The target is a bacterial ABM domain-containing protein, and the binder is a nanobody. The binding site spans a helical stretch of the target, the loop after it and nearby strands.

Target sequence: MAVCTIFDMPGVSQAQYEAVCRDLNHGKLLTSLSDWPGGGILSHTSGPTPTGWRVIDVWESEEDFRRFGEMLGPLMQKHGFPNIQPQVFPVHNLVNRGVGQTR

Starting nanobody: EVQLVESGGGLVEAGGSLRLSCVASGLDFDNSTMAWFRQVPGQEREFVSHIMPGNSFAYYADSVKGRFTISRDNAKNAMYLQMNELKPDDTAVYYCAATERFFNLSIKPEKYDFWGQGTQVTVSS

In silico complex, binder last:
Amino acid sequence: MAVCTIFDMPGVSQAQYEAVCRDLNHGKLLTSLSDWPGGGILSHTSGPTPTGWRVIDVWESEEDFRRFGEMLGPLMQKHGFPNIQPQVFPVHNLVNRGVGQTR
Amino acid sequence: EVQLVESGGGLVEAGGSLRLSCVASGLDFDNSTMAWFRQVPGQEREFVSHIMPGNSFAYYADSVKGRFTISRDNAKNAMYLQMNELKPDDTAVYYCAATERFFNLSIKPEKYDFWGQGTQVTVSS
């Protein structure tokens, strides 16, 4: 069953987010779904909020999220993130517009 | 000093139900991932289920998925395991475990810092 995860991270900066991304992807940012270690990610959205940073992901399964979380937790700690718990809920409907560009 | 105390174990016939409780003291419970493991004599501890702080995410071993439900009550510093449709293969000592580690989704026993004494569950055929 697909799941959606939301990390709403007060006080987290773009630099902290990108540092975690580089640790996950051999020094490079994450720019394709295939860049996520372990696979199973269907969608990734991240950006600044008035209080910090927010990430919204969709995963093919709870197990895919759990496996990624095992890798993610230590990296968040390494880069000074607050101890944040994501919201997790089942995906009822996922609709995306396919676009053939990256900018 | 952190203490985790399990209760609710016992003898039950196959197909029956039990509800386990784990009460924590001395633990930053609201920020801890809580877990259940089980162990049959002569075998390694087996992951059963864990639940993140705030009831945001619960995960289950395949062998118990759909039959067991983990929950937590932060006001009572308590975690629960509702076990339905019990099978003889569920017979084991059930352990409450906790980690105060930052955002931890591990299913490995060595990643959990605190452990209870265990409560026996015996499922007769």

Numbering runs sequentially along each chain, without an antibody scheme. The structures and binding effects, however plausible, are only predictions. Substitutions are always in the binder, and the residues they contact are the target's. Each mutant is built on and compared with the baseline, the best design so far.

In Tyr59Arg/Phe102Ile/Ser106Asp, the original Tyr59 hydrogen-bonds to target Glu63, Phe102 lies against Gly73, Met76, Gln77 and the loop, and Ser106 hydrogen-bonds to Glu70. Predicted binding worsens sharply, and no reliable pose emerges. Aspartate may repel Glu70, though the loss of two aromatic rings could matter as much.

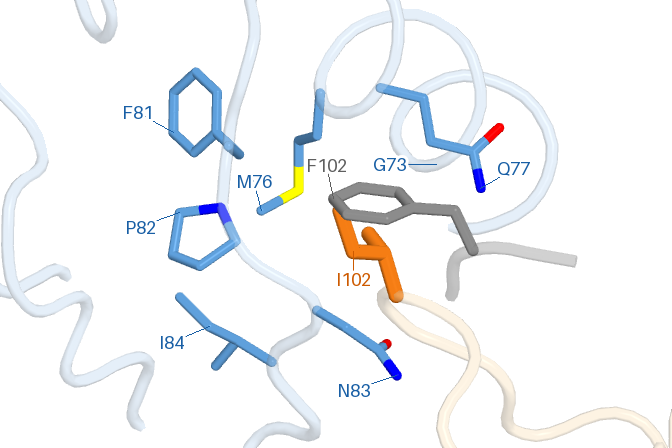
Phe102Ile near target Met76, Gln77 and Asn83, with the old side chain gray, the new one orange and target residues blue. These views use one predicted model apiece and draw its polar contacts as dashes; the text goes by what most predictions agree on, which may be fewer bonds.

Ala58Lys/Glu100Lys changes a CDR2 and a CDR3 residue, neither in steady contact with the target. Introducing the pair raises predicted affinity, and it becomes the baseline. Lys58 only grazes Glu62 and Lys100 makes no steady contact, while binder His50 and Phe57 gain packing on Arg66 and Phe102 loses Phe81. Added positive charge may suit a site with several glutamates.

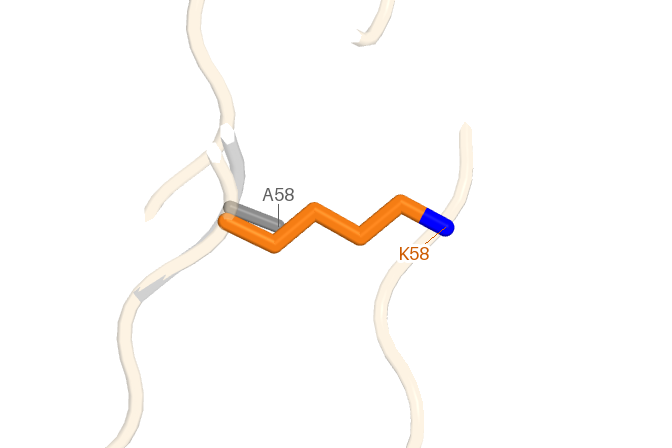
Ala58Lys, with no target residue close enough to draw.

Lys58Ala/Arg101Thr replaces residues that brush target Glu62 and Gln77, respectively. All told, the variant is predicted to bind about as before, and the baseline stays. Both faint contacts persist, suggesting that neither charge is essential.

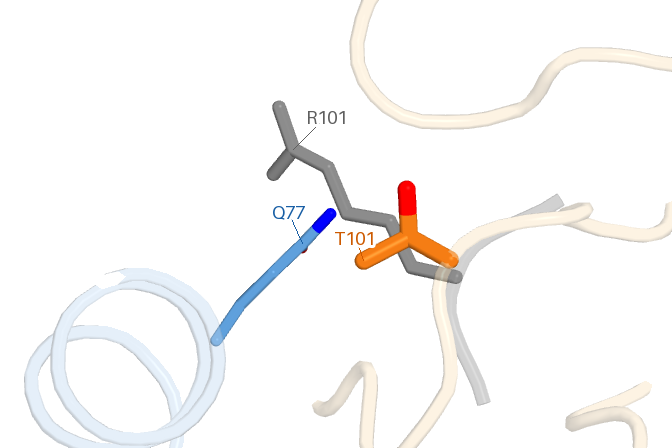
Arg101Thr beside target Gln77.

Ser56Ala/Phe103Tyr/Ser106Arg alters a light contact with target Pro86, the hydrogen bond to Glu70, and Phe103, which nestles among Phe7, Gly69, Leu72, Gly73, Met76 and Pro86. This binder falls far below the baseline in predicted binding and cannot be placed confidently. A hydroxyl may fit that nonpolar pocket poorly, or arginine may crowd the helix.

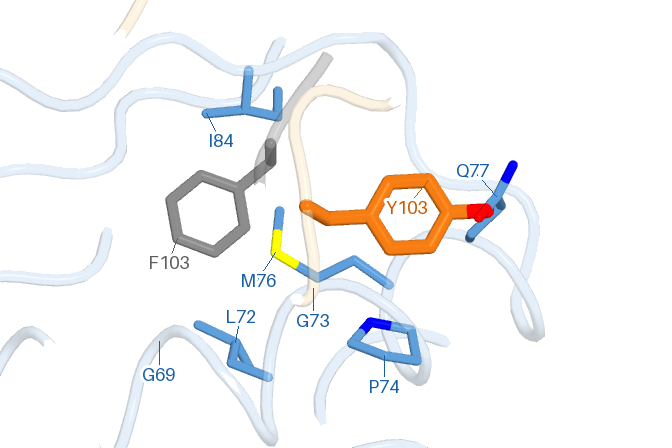
Phe103Tyr laid onto the baseline pose, near target Leu72, Gly73 and Met76.

Next is Asn31Leu/Phe57Tyr/Leu105Met. Asn31 in CDR1 hydrogen-bonds to target Asn83, Phe57 rests on Glu62, Phe65, Arg66 and Val88, and Leu105 on Phe65, Arg66 and Gly69. Modelled binding deteriorates. Met105 keeps leucine's contacts, but Leu31 cannot make the hydrogen bond, and Tyr57 bonds to Glu62 while leaving Arg66. Binder His50 also leaves Arg66, and these losses may outweigh the new bond.

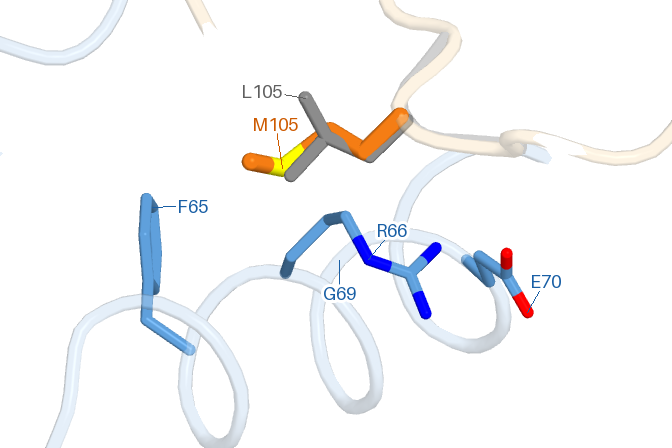
Leu105Met beside target Phe65, Arg66 and Gly69.

Ser56Thr/Phe57Leu changes the serine near target Pro86 and the ring spanning Glu62, Phe65, Arg66 and Val88. Computed binding is much worse. Thr56 has no steady contact, Leu57 misses Arg66, and binder Ser106 loses its bond to Glu70. Leucine may be too small to cover this patch.

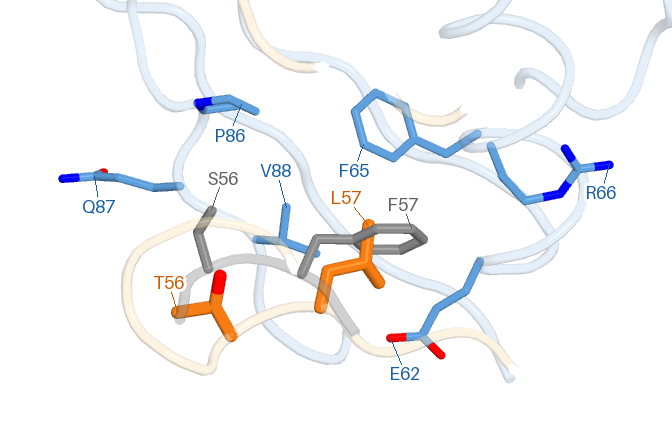
Phe57Leu and Ser56Thr near target Phe65, Arg66, Pro86 and Val88.

Ser56Ile/Phe102Asp/Phe103Asn replaces the serine beside target Pro86, a ring now resting on Asn83, and the ring in the pocket. Introducing them greatly lowers predicted affinity and leaves the pose unresolved. Small polar side chains probably cannot replace the nonpolar surface of Phe103.

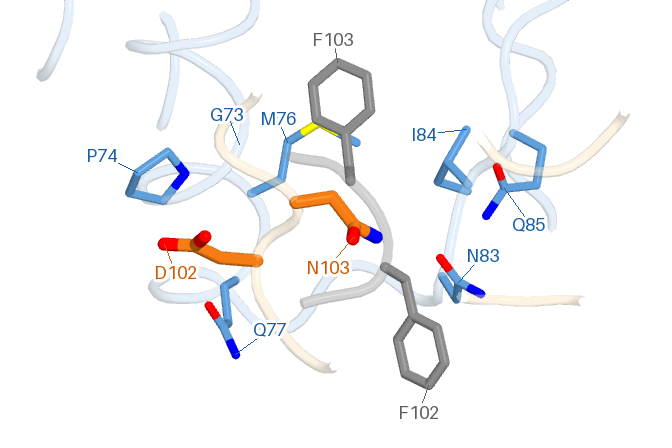
Phe103Asn and Phe102Asp laid onto the baseline pose, near target Met76, Gln77 and Asn83.

Phe103Ile/Ser106Lys again changes the pocket residue and the partner of target Glu70. The variant is expected to bind far more weakly, with no dependable pose. Isoleucine stays nonpolar and lysine could pair with glutamate, so shape may matter more here than chemical class.

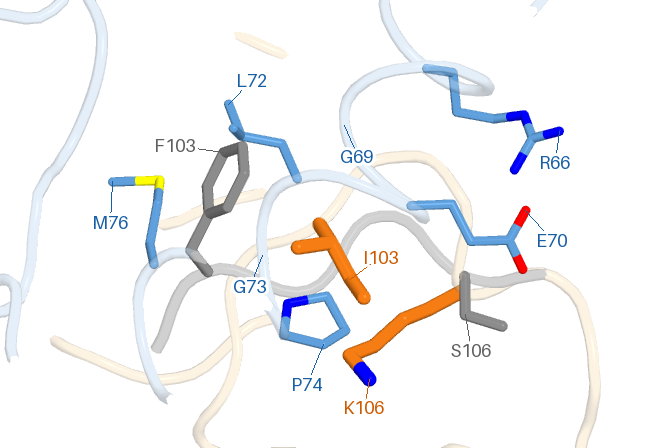
Phe103Ile and Ser106Lys laid onto the baseline pose, near target Glu70, Leu72 and Met76.

In Tyr59Asn/Arg101Tyr/Ile107Val, Tyr59 bonds to target Glu63 and lies on Arg66, Arg101 skims Gln77, and Ile107 also meets Arg66. The mutant badly underperforms the baseline in the prediction, and its placement is uncertain. Shortening two side chains around Arg66 may remove too much packing.

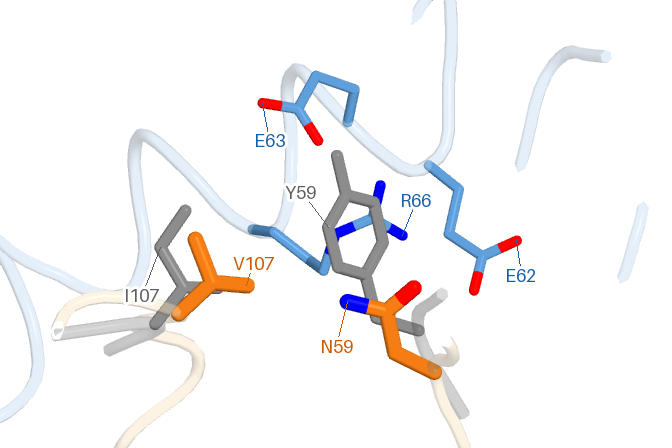
Tyr59Asn and Ile107Val around target Glu63 and Arg66.

Tyr59Trp/Phe103Gly/Ser106Gly alters the contacts with target Glu63, the pocket and Glu70. Predicted binding drops steeply, without a credible pose. The glycines would empty the pocket and remove a hydroxyl, so the result says little about tryptophan.

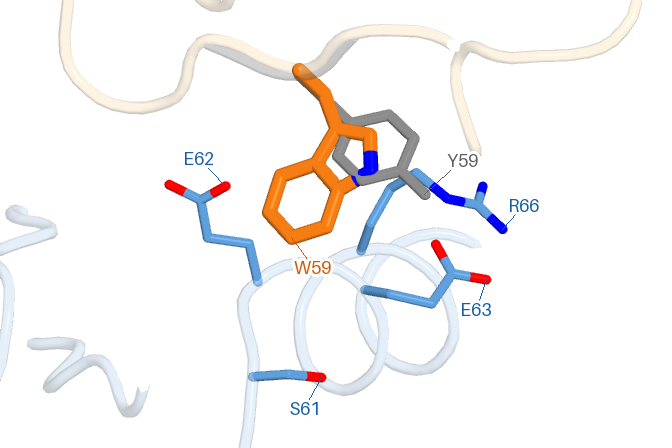
Tyr59Trp laid onto the baseline pose, near target Glu62, Glu63 and Arg66.

Phe57Leu/Tyr59Phe changes two CDR2 rings on target Arg66, the second also bonded to Glu63. Modelled binding worsens. Phe59 packs on Glu62 and Arg66 but has no hydroxyl for Glu63, and both Leu57 and binder His50 lose Arg66. The hydroxyl and the coverage of Arg66 may both count.

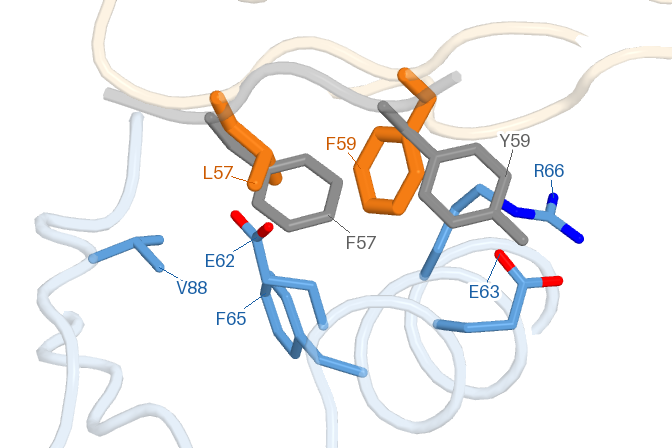
Phe57Leu and Tyr59Phe near target Glu63, Phe65 and Arg66.

Pro53Asp/Tyr59Asn replaces a proline against target Gln85 and the tyrosine on Glu63 and Arg66. Together they lower predicted affinity severely, and no convincing pose is found. Asparagine is probably too short to do tyrosine's job, and losing proline may loosen CDR2.

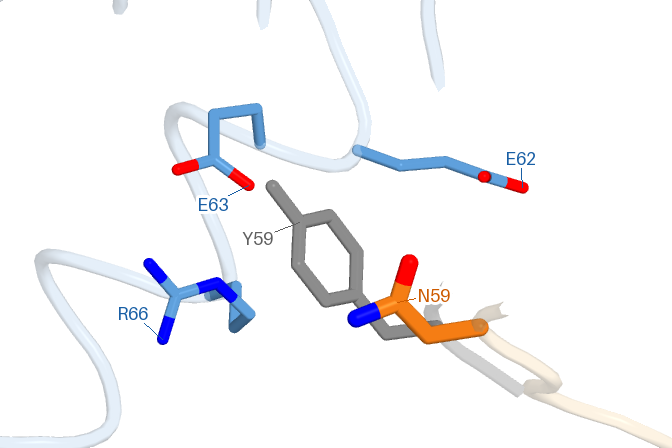
Tyr59Asn facing target Glu62, Glu63 and Arg66.

Ser56Thr/Lys58Pro/Tyr59Ile changes the light contacts with target Pro86 and Glu62, along with the bond to Glu63. All told, this variant is predicted to bind far more weakly and has no settled pose. Isoleucine's side chain cannot hydrogen-bond, and proline may distort the binder's backbone.

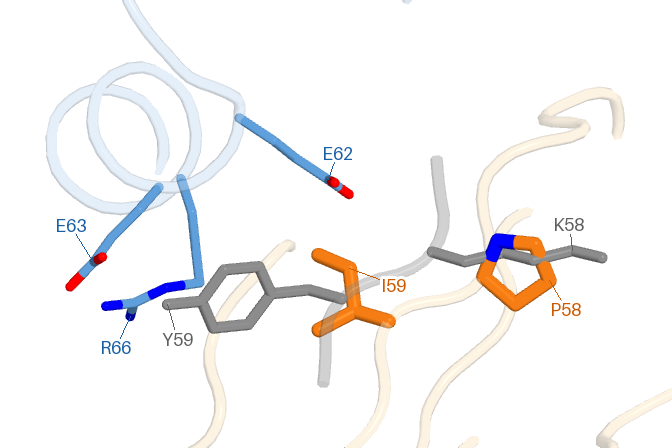
Tyr59Ile and Lys58Pro near target Glu62, Glu63 and Arg66.

Lys58Ala/Lys100Gln/Phe102Asn removes two lysines, with at most a faint contact to target Glu62, and the ring on Asn83. The mutant trails the baseline in computed binding. Asn102 keeps Asn83 and adds a hydrogen bond to the Ile84 backbone, while Ala58 and Gln100 make no steady contact. The contacts do not explain the decline, although lost positive charge might.

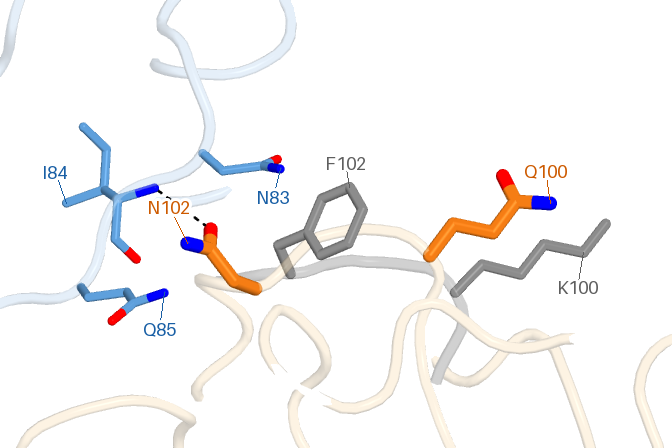
Phe102Asn and Lys100Gln, with target Asn83, Ile84 and Gln85.

Pro53Leu/Ile107Leu changes residues packed on target Gln85 and Arg66, respectively. Predicted binding deteriorates. Leu53 makes a backbone hydrogen bond to Gln85 and Leu107 keeps Arg66. Binder Met52 gains Gln85 and Phe102 regains Phe81, but Phe57 leaves Arg66. These mixed shifts offer no clear cause.

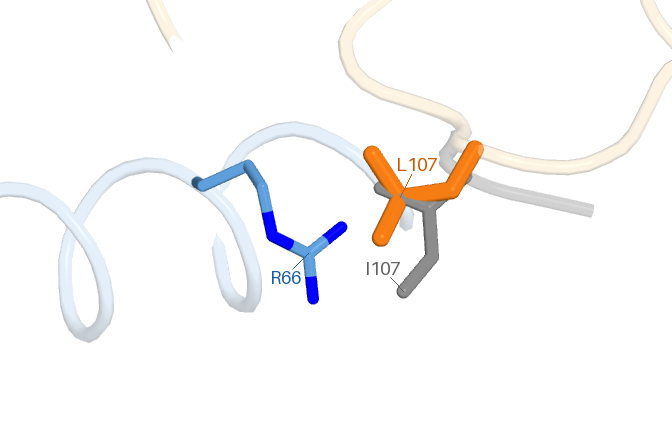
Ile107Leu against target Arg66.

Phe102His/Leu105Thr replaces the ring on target Asn83 and the leucine on Phe65, Arg66 and Gly69. Modelled binding holds, and the baseline is unchanged. His102 keeps Asn83. Thr105 gives up Phe65 but hydrogen-bonds to the backbone of Arg66 and Glu70, and the backbone of binder Ile107 bonds to Glu70. Polar contacts may offset the lost packing.

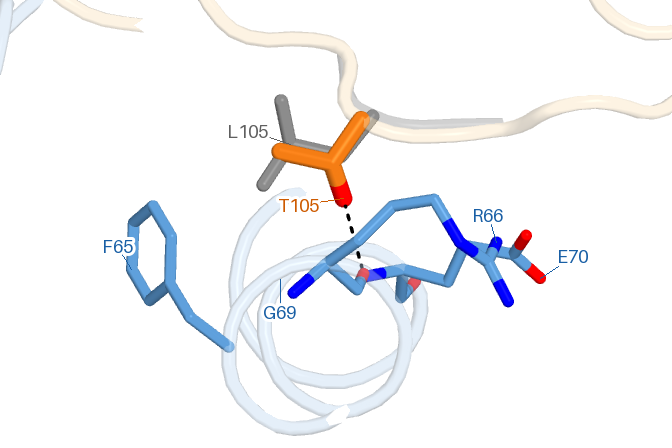
Leu105Thr beside target Phe65, Arg66, Gly69 and Glu70.

Tyr59His/Leu105Phe/Lys108Arg alters the partner of target Glu63, the leucine on the helix and a lysine grazing Glu70. Introducing them sharply lowers expected affinity, with no trustworthy pose. Histidine may fall short of Glu63, and phenylalanine may be too bulky against Gly69.

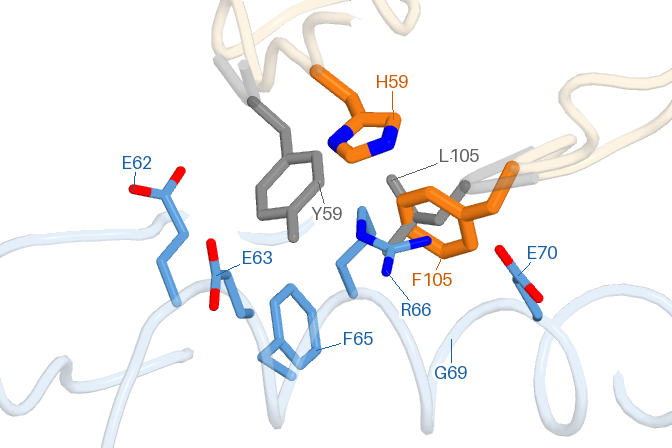
Leu105Phe and Tyr59His near target Glu63, Phe65, Arg66 and Gly69.

Ser56Leu/Leu105Pro changes the serine near target Pro86 and the leucine whose backbone hydrogen-bonds to Arg66. The variant is predicted to bind much more weakly. Leu56 merely brushes Val88, and binder Met52 loses Pro86. Pro105 packs on Arg66, Gly69 and Glu70 but loses Phe65 and the backbone bond. A new bond from binder Ile107 to Glu70 apparently cannot compensate.

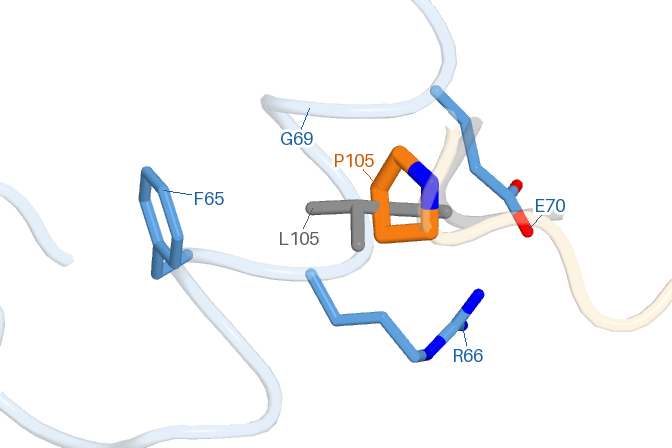
Leu105Pro near target Phe65, Arg66, Gly69 and Glu70.

In Met52Leu/Thr99Asp/Arg101Trp, Met52 packs on target Pro86, Thr99 has no steady contact, and Arg101 skims Gln77. This binder outperforms the baseline in predicted binding and replaces it. Leu52 keeps Pro86, Asp99 makes no steady contact, and Trp101 packs on Gln77. Binder Ser56 now packs on Pro86, and both it and the Phe102 backbone hydrogen-bond to Gln85. A closer fit to the loop may explain the gain, which cannot be assigned to one substitution.

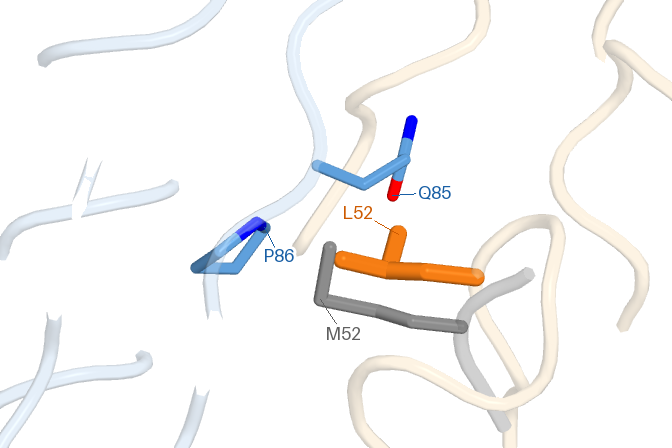
Met52Leu beside target Gln85 and Pro86.

The best design therefore carries Met52Leu/Ala58Lys/Thr99Asp/Glu100Lys/Arg101Trp. It is predicted to bind far better than the starting nanobody, with moderate confidence in the interface.

Final nanobody: EVQLVESGGGLVEAGGSLRLSCVASGLDFDNSTMAWFRQVPGQEREFVSHILPGNSFKYYADSVKGRFTISRDNAKNAMYLQMNELKPDDTAVYYCAADKWFFNLSIKPEKYDFWGQGTQVTVSS

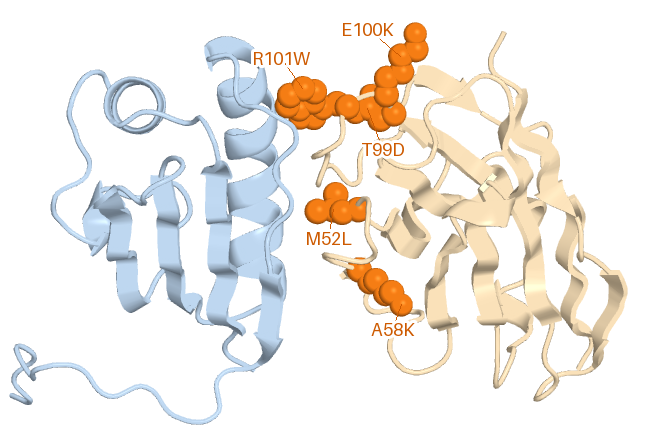
The final complex, with the target pale blue, the binder pale orange and side chains that differ from the start as orange spheres.

The predictions favor a binder that fills the target's nonpolar pocket by Phe7, Gly73 and Met76 with Phe103, and surrounds target Arg66 with His50, Tyr59, Leu105 and Ile107. Binder Phe57 covers target Phe65 and Val88. The target's glutamates take specific partners: the binder's framework Lys65 for Glu62, Tyr59 for Glu63 and the small Ser106 for Glu70. Binder Asn31, Leu52, Pro53, Ser56 and Phe102 hold the target loop through packing and hydrogen bonds, while Trp101 covers Gln77.

There appears to be some freedom at binder positions 58 and 101, and His102 with Thr105 is tolerated. The predictions argue against proline at 105 and against replacing Pro53, Ser56, Phe57, Tyr59, Phe103 or Ser106, with the caution that each was only ever changed alongside other residues.